# Editing a nanobody against a DUF6881 protein

The target is a DUF6881 domain-containing protein from Zooshikella ganghwensis.

Target sequence: MNYIKARWLHSDKDYPYLIYSEFSEDRYETRKVEVFYNNEYGFASEYKHTAKTRLGLAPIPSIQELQSNPEFEVGILTKEQFENIWITAINQ

Starting nanobody, numbered sequentially along the chain: QVQLQESGGGLVQAGGSLRLSCAASGSGFGLYYVDWDRQAPGKQRELVATISQKGITNYADSVKGRFTISRDNAKNTVYLQMNSLKPEDTAVYYCNAILQMPFQPPSQYWGQGTQVTVSS

Structure prediction before any mutation:
């Protein structure tokens, strides 16, 4: 499993400003956490999701492609860092 | 690419039931999350229920336990079974097909809506 954090640089309050993704070696998302401007957490997995958060239907672009997009600031996470955010999202 | 047609709305007495249908035409319907939203006169549109491609559901608190969303991908159709209807459920109900690509805003496709009126 691979883990990334992306800050989404935009001003639209209907979209998340932080995206945390867990994805497999085929680059399909298996878990996701989104942080919205009202401090709500959205989450998604194969078994449960909140209303506004959905697993992507296609492979995540390469890290290089994401980093070249000026709308995103992307960093790599450890599994532990992702699990901490996941636990926060599902317990809110 | 997907086009949606709602049906099943109408007038019903409080405590009654209705089943809404959202029929899709076009390709790829099994790849979409589908929402039912509603909008009462003078109010903001609100989410009622959502269903994933794999049948995972979520409901607004105001309808939980009374409404059930389901899908039949062989028929390209999503349903909203509405039981124990209340006057405050009166609204136009819309289905919304949603295609989520990674790191993008969702693409949304809306139906025209179907009126539900619950009399006291």
């Amino acid at each position: 499993m691979n883990y990334i954090k992306a800050r989404w640089l935009h001003s639209d309050k209907d979209y998340p400003y932080l995206i945390y993704s867990e994805f497999s070696e085929d680059r399909y998302e298996t878990r996701k956490v989104e942080v919205f401007y009202n401090n709500e957490y959205g989450f998604a997995s194969e078994y449960k999701h909140t209303a506004k958060t959905r697993l992507g239907l296609a492979p995540i672009p390469s890290i290089q492609e994401l980093q070249s997009n000026p709308e995103f600031e992307v960093g790599i996470l450890t599994k532990e860092q992702f699990e901490n955010i996941w636990i926060t999202a599902i317990n809110q | 690419q997907v086009q949606l047609q709602e049906s099943g709305g109408g007038l019903v007495q409080a405590g009654g039931s209705l089943r809404l249908s959202c029929a899709a035409s076009g390709s790829g319907f099994g790849l979409y999350y589908v929402d039912w939203d509603r909008q009462a006169p003078g109010k903001q549109r609100e989410l009622v229920a959502t269903i994933s491609q794999k049948g995972i559901t979520n409901y607004a608190d105001s309808v939980k336990g009374r409404f059930t969303i389901s899908r039949d991908n062989a028929k390209n159709t999503v349903y909203l079974q509405m039981n124990s209807l209340k006057p405050e459920d009166t609204a136009v109900y819309y289905c919304n097909a949603i295609l989520q690509m990674p790191f993008q805003p969702p693409s949304q496709y809306w139906g025209q809506g179907t009126q539900v009126t619950v009399s006291s």

Every structure and binding effect here is a computational prediction, with no experimental measurement behind it.

## The CDR3 loop near the target's Trp8 and Tyr15

Does Gln104Phe push the binder's affinity up or down?

Prediction: down. Gln104, in CDR3, only grazes the target's Trp8, and phenylalanine does the same, so the aromatic ring finds no new packing. Over in CDR2, the binder's Ile56 loses its packing against the target's Lys48 and His49 and its backbone hydrogen bond to His49, though that need not be the cause. The starting design remains the parent sequence.

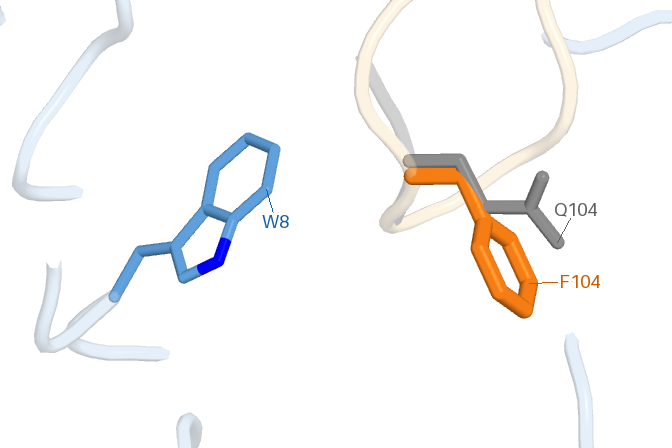
Gln104Phe beside the target's Trp8, with the old side chain in gray, the new one in orange and target residues in blue. Each close-up shows one of several predicted models, with close polar atoms joined by dashes; the text follows the consensus of the predictions, so the two can differ.

Is complex formation favoured or disfavoured by Pro106Gly?

Prediction: strongly disfavoured. The binder's Pro106 makes only glancing contact with the target's Tyr15 and Arg54, yet the glycine variant cannot be placed reliably on the target. Proline restricts the backbone while glycine frees it, so this residue may help hold CDR3 in shape.

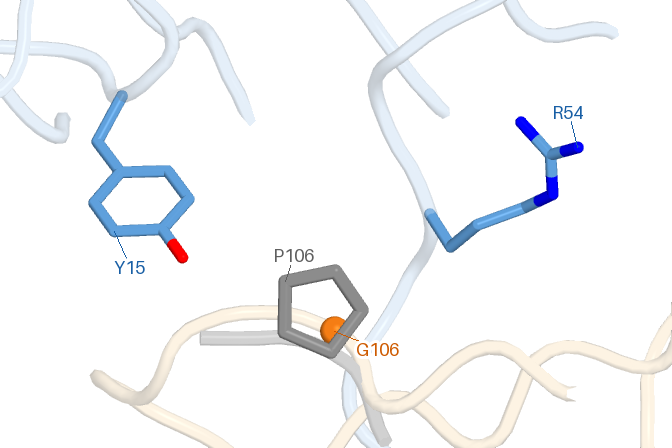
The Pro106Gly site, with the target's Tyr15 and Arg54.

Would the Gln104Ser variant bind better or worse than the parent sequence?

Prediction: neither, it's about the same. Serine brushes the target's Trp8 just as glutamine does. The long glutamine side chain seems to contribute little, and a small polar one serves equally well. With nothing gained, Gln104 stays.

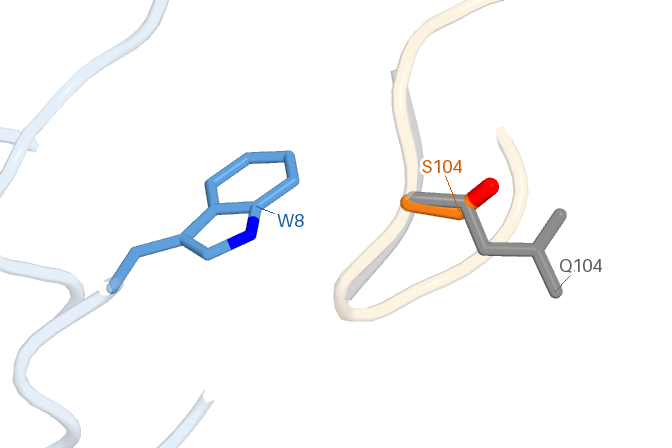
Gln104Ser next to the target's Trp8.

## Along CDR2

What is the binding consequence of Ser52Gln?

Prediction: none. The binder's Ser52 lies at the edge of contact with the target's His49, while the longer glutamine reaches the backbone of the target's Glu46 and forms a hydrogen bond. The binder's Ile56 again loses its hold on Lys48 and His49. The extra hydrogen bond brings no net benefit, and the edit is not kept.

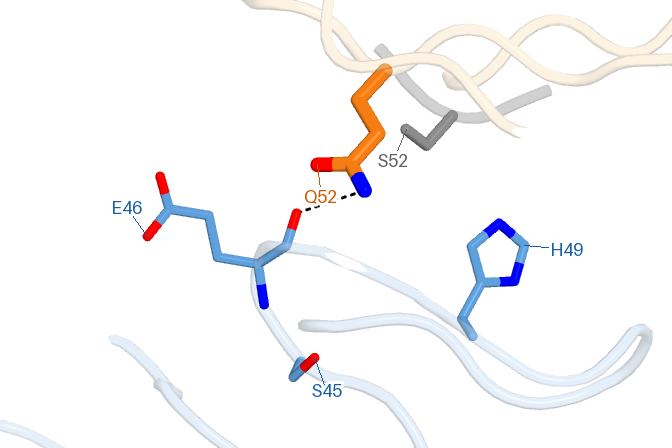
Ser52Gln with the target's Ser45, Glu46 and His49.

How does Gln53Pro affect the binder's recognition of the target?

Prediction: recognition improves. Both glutamine and proline make only faint contact with the target's Leu57, so direct contacts don't explain the gain. Proline may steady the CDR2 loop in a useful shape. The same Ile56 contacts vanish here too, and since they have now gone in a worse, an unchanged and a better variant, they look like a poor guide to the outcome. Gln53Pro joins the parent sequence.

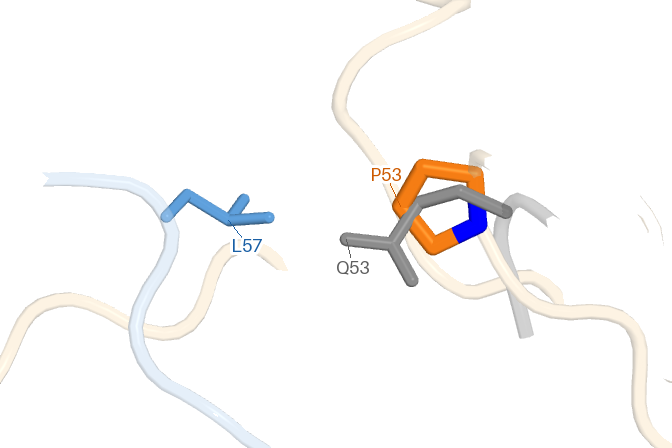
Gln53Pro near the target's Leu57.

On this new parent sequence, does Ser52Thr move affinity up or down?

Prediction: neither direction, it seems. The binder's Ser52 now has no consistent contact with the target, and threonine makes none either. It keeps the hydroxyl and adds a methyl group that apparently has nothing on the target to rest against. Serine stays.

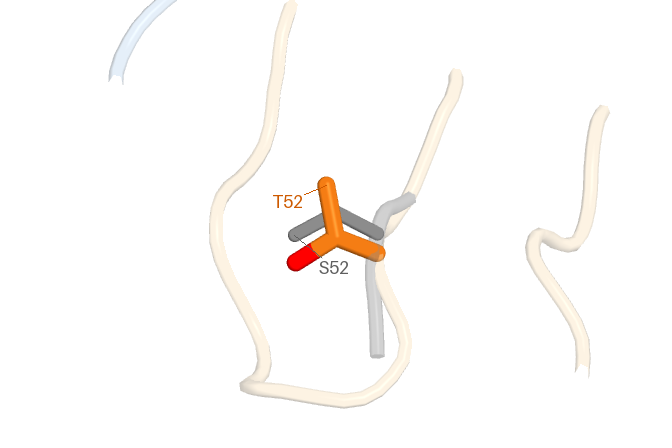
Ser52Thr, with no target residue close enough to be drawn.

## The CDR3 loop and the target's strands

With Pro53 in place, does Gln104Ser favour or disfavour the complex?

Prediction: neither; formation is unaffected. Once again, both side chains just skim the target's Trp8. Getting the same answer on two backgrounds supports the idea that the binder needs nothing specific from this glutamine. The parent sequence is unchanged.

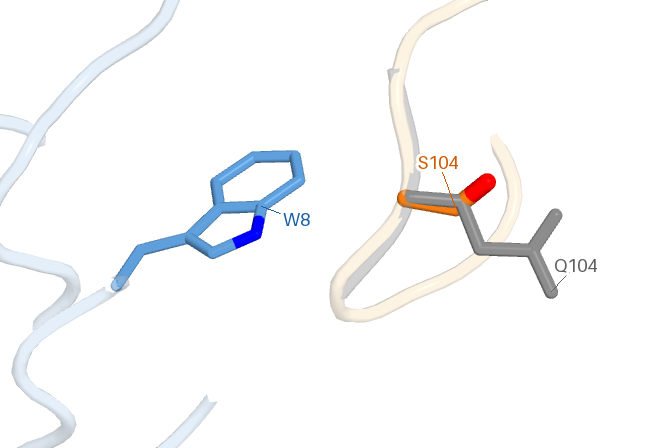
Gln104Ser on the Pro53 background, beside the target's Trp8.

Does the Phe103Tyr variant bind better or worse than the parent sequence?

Prediction: about the same. The binder's Phe103 nestles into a hydrophobic patch on the target, formed by Ile4, Ala6, Ile19 and Phe72 from the strands, Ile60 from a loop and Leu66 from a helix. Tyrosine keeps this packing except for Ile4, and hydrogen bonds to the target's Ser21. Burying a hydroxyl is usually costly unless it finds a partner, so Ser21 may be why the swap breaks even. Phe103 is retained.

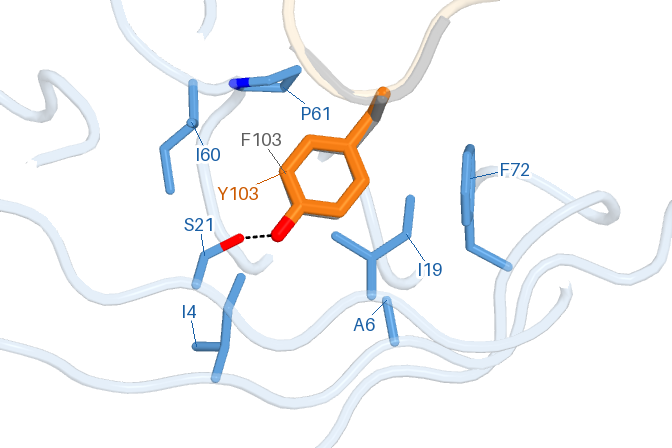
Phe103Tyr among the target's Ile4, Ala6, Ile19, Ser21, Ile60, Pro61 and Phe72.

What verdict describes the effect of Pro106Arg on binding?

Prediction: decline. In place of proline's light touch on the target's Tyr15 and Arg54, arginine lies against the target's Lys52, pairing two positively charged residues. The binder's Asp35 gains a salt bridge to Arg54, but its Tyr33 loses both its packing on the target's His49 and its hydrogen bond to the Leu55 backbone. As with glycine, losing proline's rigidity may be the underlying problem.

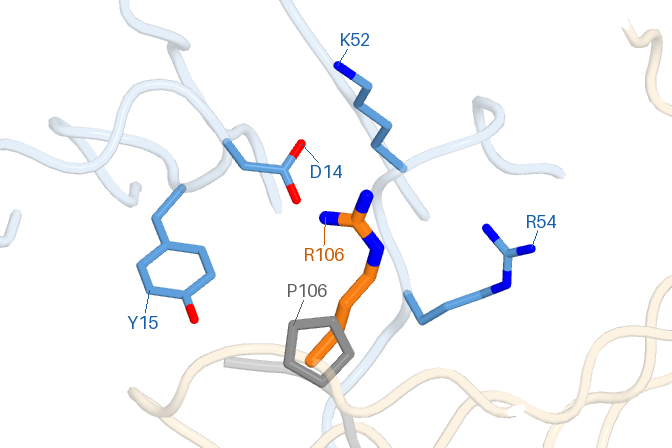
Pro106Arg with the target's Asp14, Tyr15, Lys52 and Arg54.

What does Phe103Arg do to recognition of the target?

Prediction: recognition suffers badly. Phenylalanine's close fit against the target's Ile4, Ala6, Ile19, Ile60, Leu66 and Phe72 gives way to a model with no dependable binding position. Arginine's charged tip needs water or strong polar partners, and this oily patch probably offers too little of either.

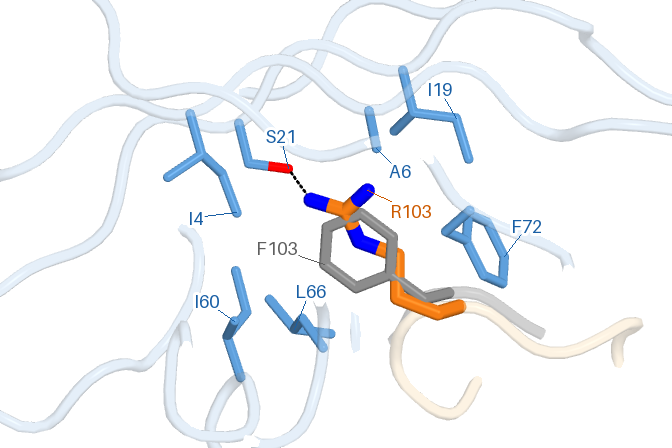
The Phe103Arg site, with the target's Ile4, Ala6, Ile19, Ser21, Ile60, Leu66 and Phe72.

## Around the target's loop from Arg54 to Ile60

Does Gln100Glu raise or lower affinity?

Prediction: it lowers it. Gln100, in CDR3, rests against the target's Arg54 and shares a backbone-to-backbone hydrogen bond with the target's Leu57. Glutamate keeps both and adds salt bridges to the target's Lys32 and Arg54, but it also sits close to the target's Glu34. Repulsion from that like charge, along with the cost of drawing a carboxylate out of water, may outweigh the new attractions.

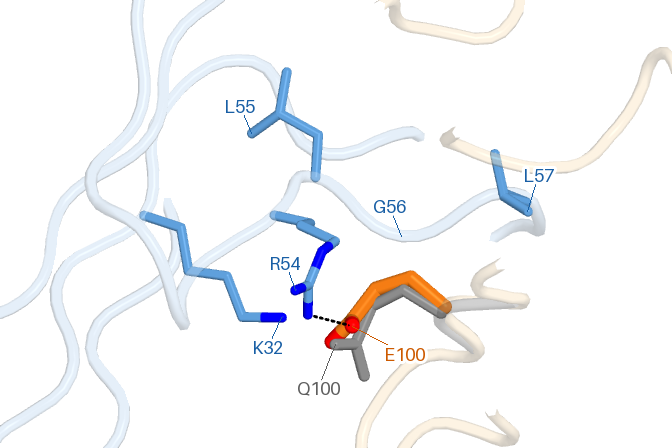
Gln100Glu with the target's Lys32, Arg54, Leu55, Gly56 and Leu57.

Is the complex favoured or disfavoured by Phe103Leu?

Prediction: disfavoured. Leucine still meets the target's Ile19, Leu66 and Phe72, but lacks phenylalanine's contacts with Ile4, Ala6 and Ile60. It fares better than arginine and worse than tyrosine, which suggests that hydrophobic character is only part of the requirement. The patch also seems to need the breadth of an aromatic ring.

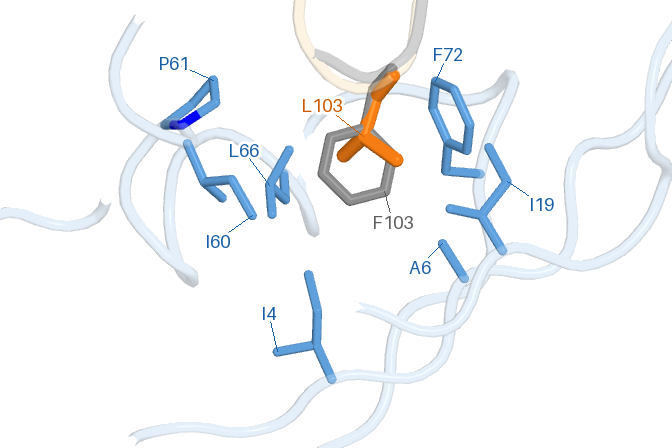
Phe103Leu among the target's Ile4, Ala6, Ile19, Ile60, Pro61, Leu66 and Phe72.

Would the Pro102Ala variant bind better or worse than the parent sequence?

Prediction: worse; binding drops. The ring of the binder's Pro102 lies along the target's Gly56, Ala58 and Ile60, whereas alanine reaches only Ile60. The smaller side chain covers less of the target's loop, and its freer backbone may also position the neighbouring Phe103 less precisely.

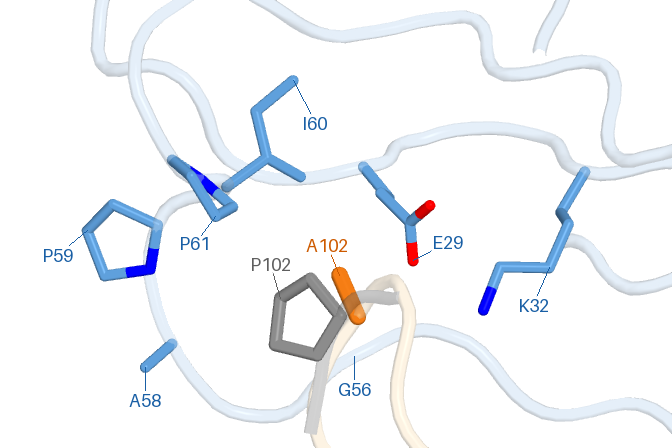
Pro102Ala with the target's Glu29, Lys32, Gly56, Ala58, Pro59, Ile60 and Pro61.

What does Pro106Ile do to binding?

Prediction: decline. Isoleucine packs against the target's Arg54, which proline only brushes. The binder's Asp35 again forms a salt bridge to Arg54, and its Tyr33 again loses the hydrogen bond to the target's Leu55 backbone. Flexible, charged and hydrophobic replacements have all fallen short of Pro106, pointing to backbone shape as its likely contribution.

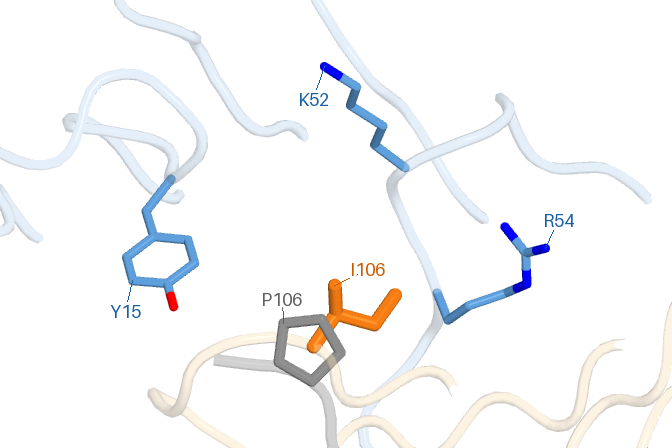
Pro106Ile with the target's Tyr15, Lys52 and Arg54.

## Around the target's His49

How well does the binder recognise the target after Tyr33Met?

Prediction: recognition suffers greatly. Tyr33, in CDR1, packs against the target's His49 and Arg54 and hydrogen bonds to the backbone of the target's Leu55. Methionine keeps the packing partners but loses the hydrogen bond, and the salt bridge from the binder's Asp35 to Arg54 appears without rescuing it. The flexible chain is probably a poor substitute for a flat, rigid ring, though this edit cannot separate the value of the ring from that of its hydroxyl.

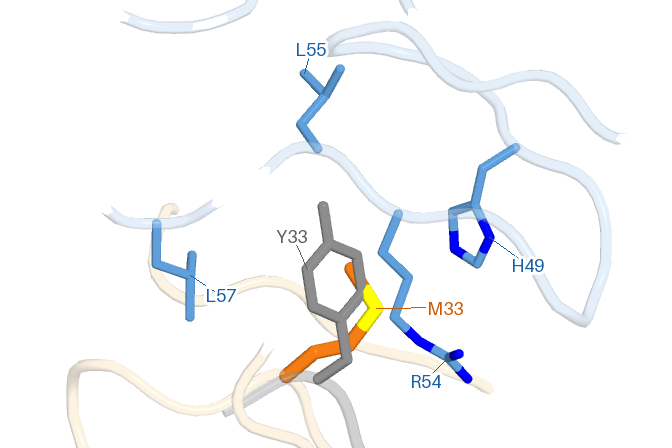
Tyr33Met with the target's His49, Arg54, Leu55 and Leu57.

Does Asn58Gln send affinity up or down?

Prediction: up. In the parent sequence, Asn58 of CDR2 hardly reaches the target's Lys48 and His49. Glutamine carries the same amide on a chain one carbon longer, packs against Lys48 and hydrogen bonds to the His49 backbone. Asparagine makes such a bond in the starting design but not in the parent sequence, so the extra reach seems to recover it. Asn58Gln is carried forward.

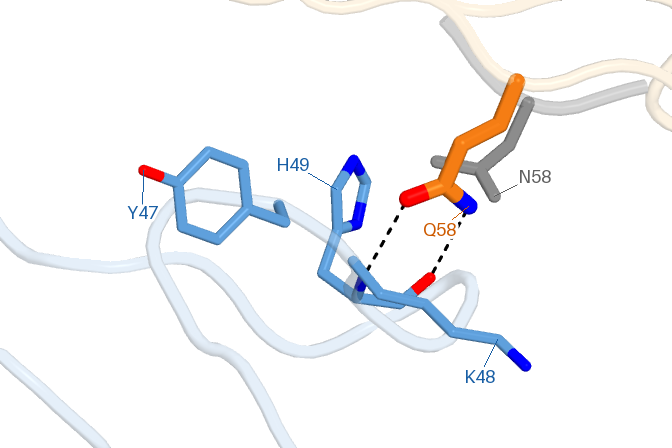
Asn58Gln with the target's Tyr47, Lys48 and His49.

## The target's Trp8 and Tyr15

Does Pro105Asp favour or disfavour complex formation?

Prediction: it disfavours it. Pro105, in CDR3, sits against the target's Trp8 and Tyr15. Aspartate touches the same residues, so the partners alone don't explain the drop. Proline's nonpolar ring generally pairs well with aromatic faces, whereas a carboxylate prefers water, and the loop may also lose some stiffness. Pro105 stays.

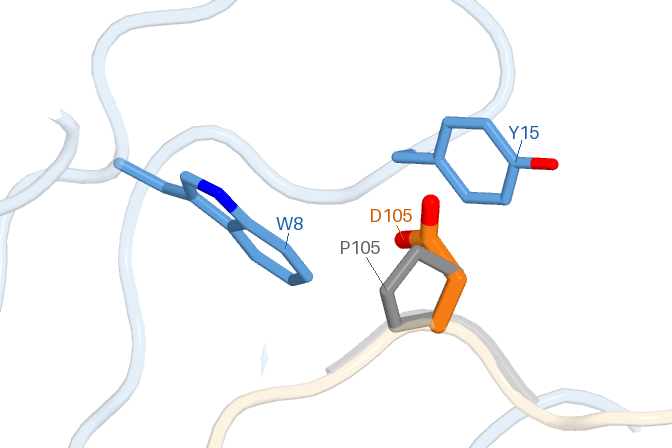
Pro105Asp against the target's Trp8 and Tyr15.

## What this target wants from a binder

The best design carries Gln53Pro + Asn58Gln. It is predicted to bind far better than the starting nanobody, and its interface is modelled with confidence.

Final sequence: QVQLQESGGGLVQAGGSLRLSCAASGSGFGLYYVDWDRQAPGKQRELVATISPKGITQYADSVKGRFTISRDNAKNTVYLQMNSLKPEDTAVYYCNAILQMPFQPPSQYWGQGTQVTVSS

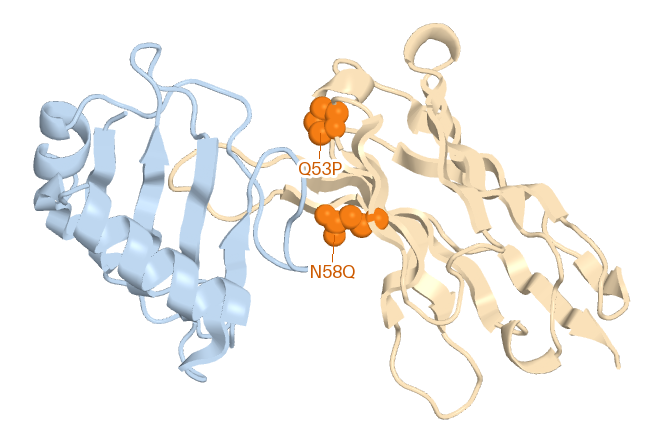
The whole final complex, with the target in pale blue, the binder in pale orange and the side chains that differ from the start as orange spheres.

The predictions favour an interface carried largely by CDR3. Binder position 103 wants an aromatic ring, phenylalanine or tyrosine, in the hydrophobic patch around the target's Ile19, Ile60, Leu66 and Phe72. Proline is preferred at binder positions 102, against the target's loop, 105, against Trp8 and Tyr15, and 106, where it probably shapes the backbone. Neutral Gln100 suits the mixed charges near the target's Arg54. The binder's Ile98, Leu99 and Met101 pack along the same target loop but remain untested.

Outside CDR3, the predictions favour Tyr33 against the target's His49 and Arg54. Its hydrogen bond to Leu55 is absent from the final model, hinting that the ring matters more. In CDR2 they favour proline at 53 and glutamine at 58, whose amide reaches the target's His49 backbone. Binder position 52 tolerates the polar replacements tried, and 104 accepts serine.

The changes to avoid, by these predictions, are arginine or leucine at 103, negative charge at 100 or 105, phenylalanine at 104, methionine at 33 and removal of the CDR3 prolines. New salt bridges to the target's Arg54 appear only in variants predicted to bind worse, so a close fit and a well-shaped loop look like better goals than added charge pairs.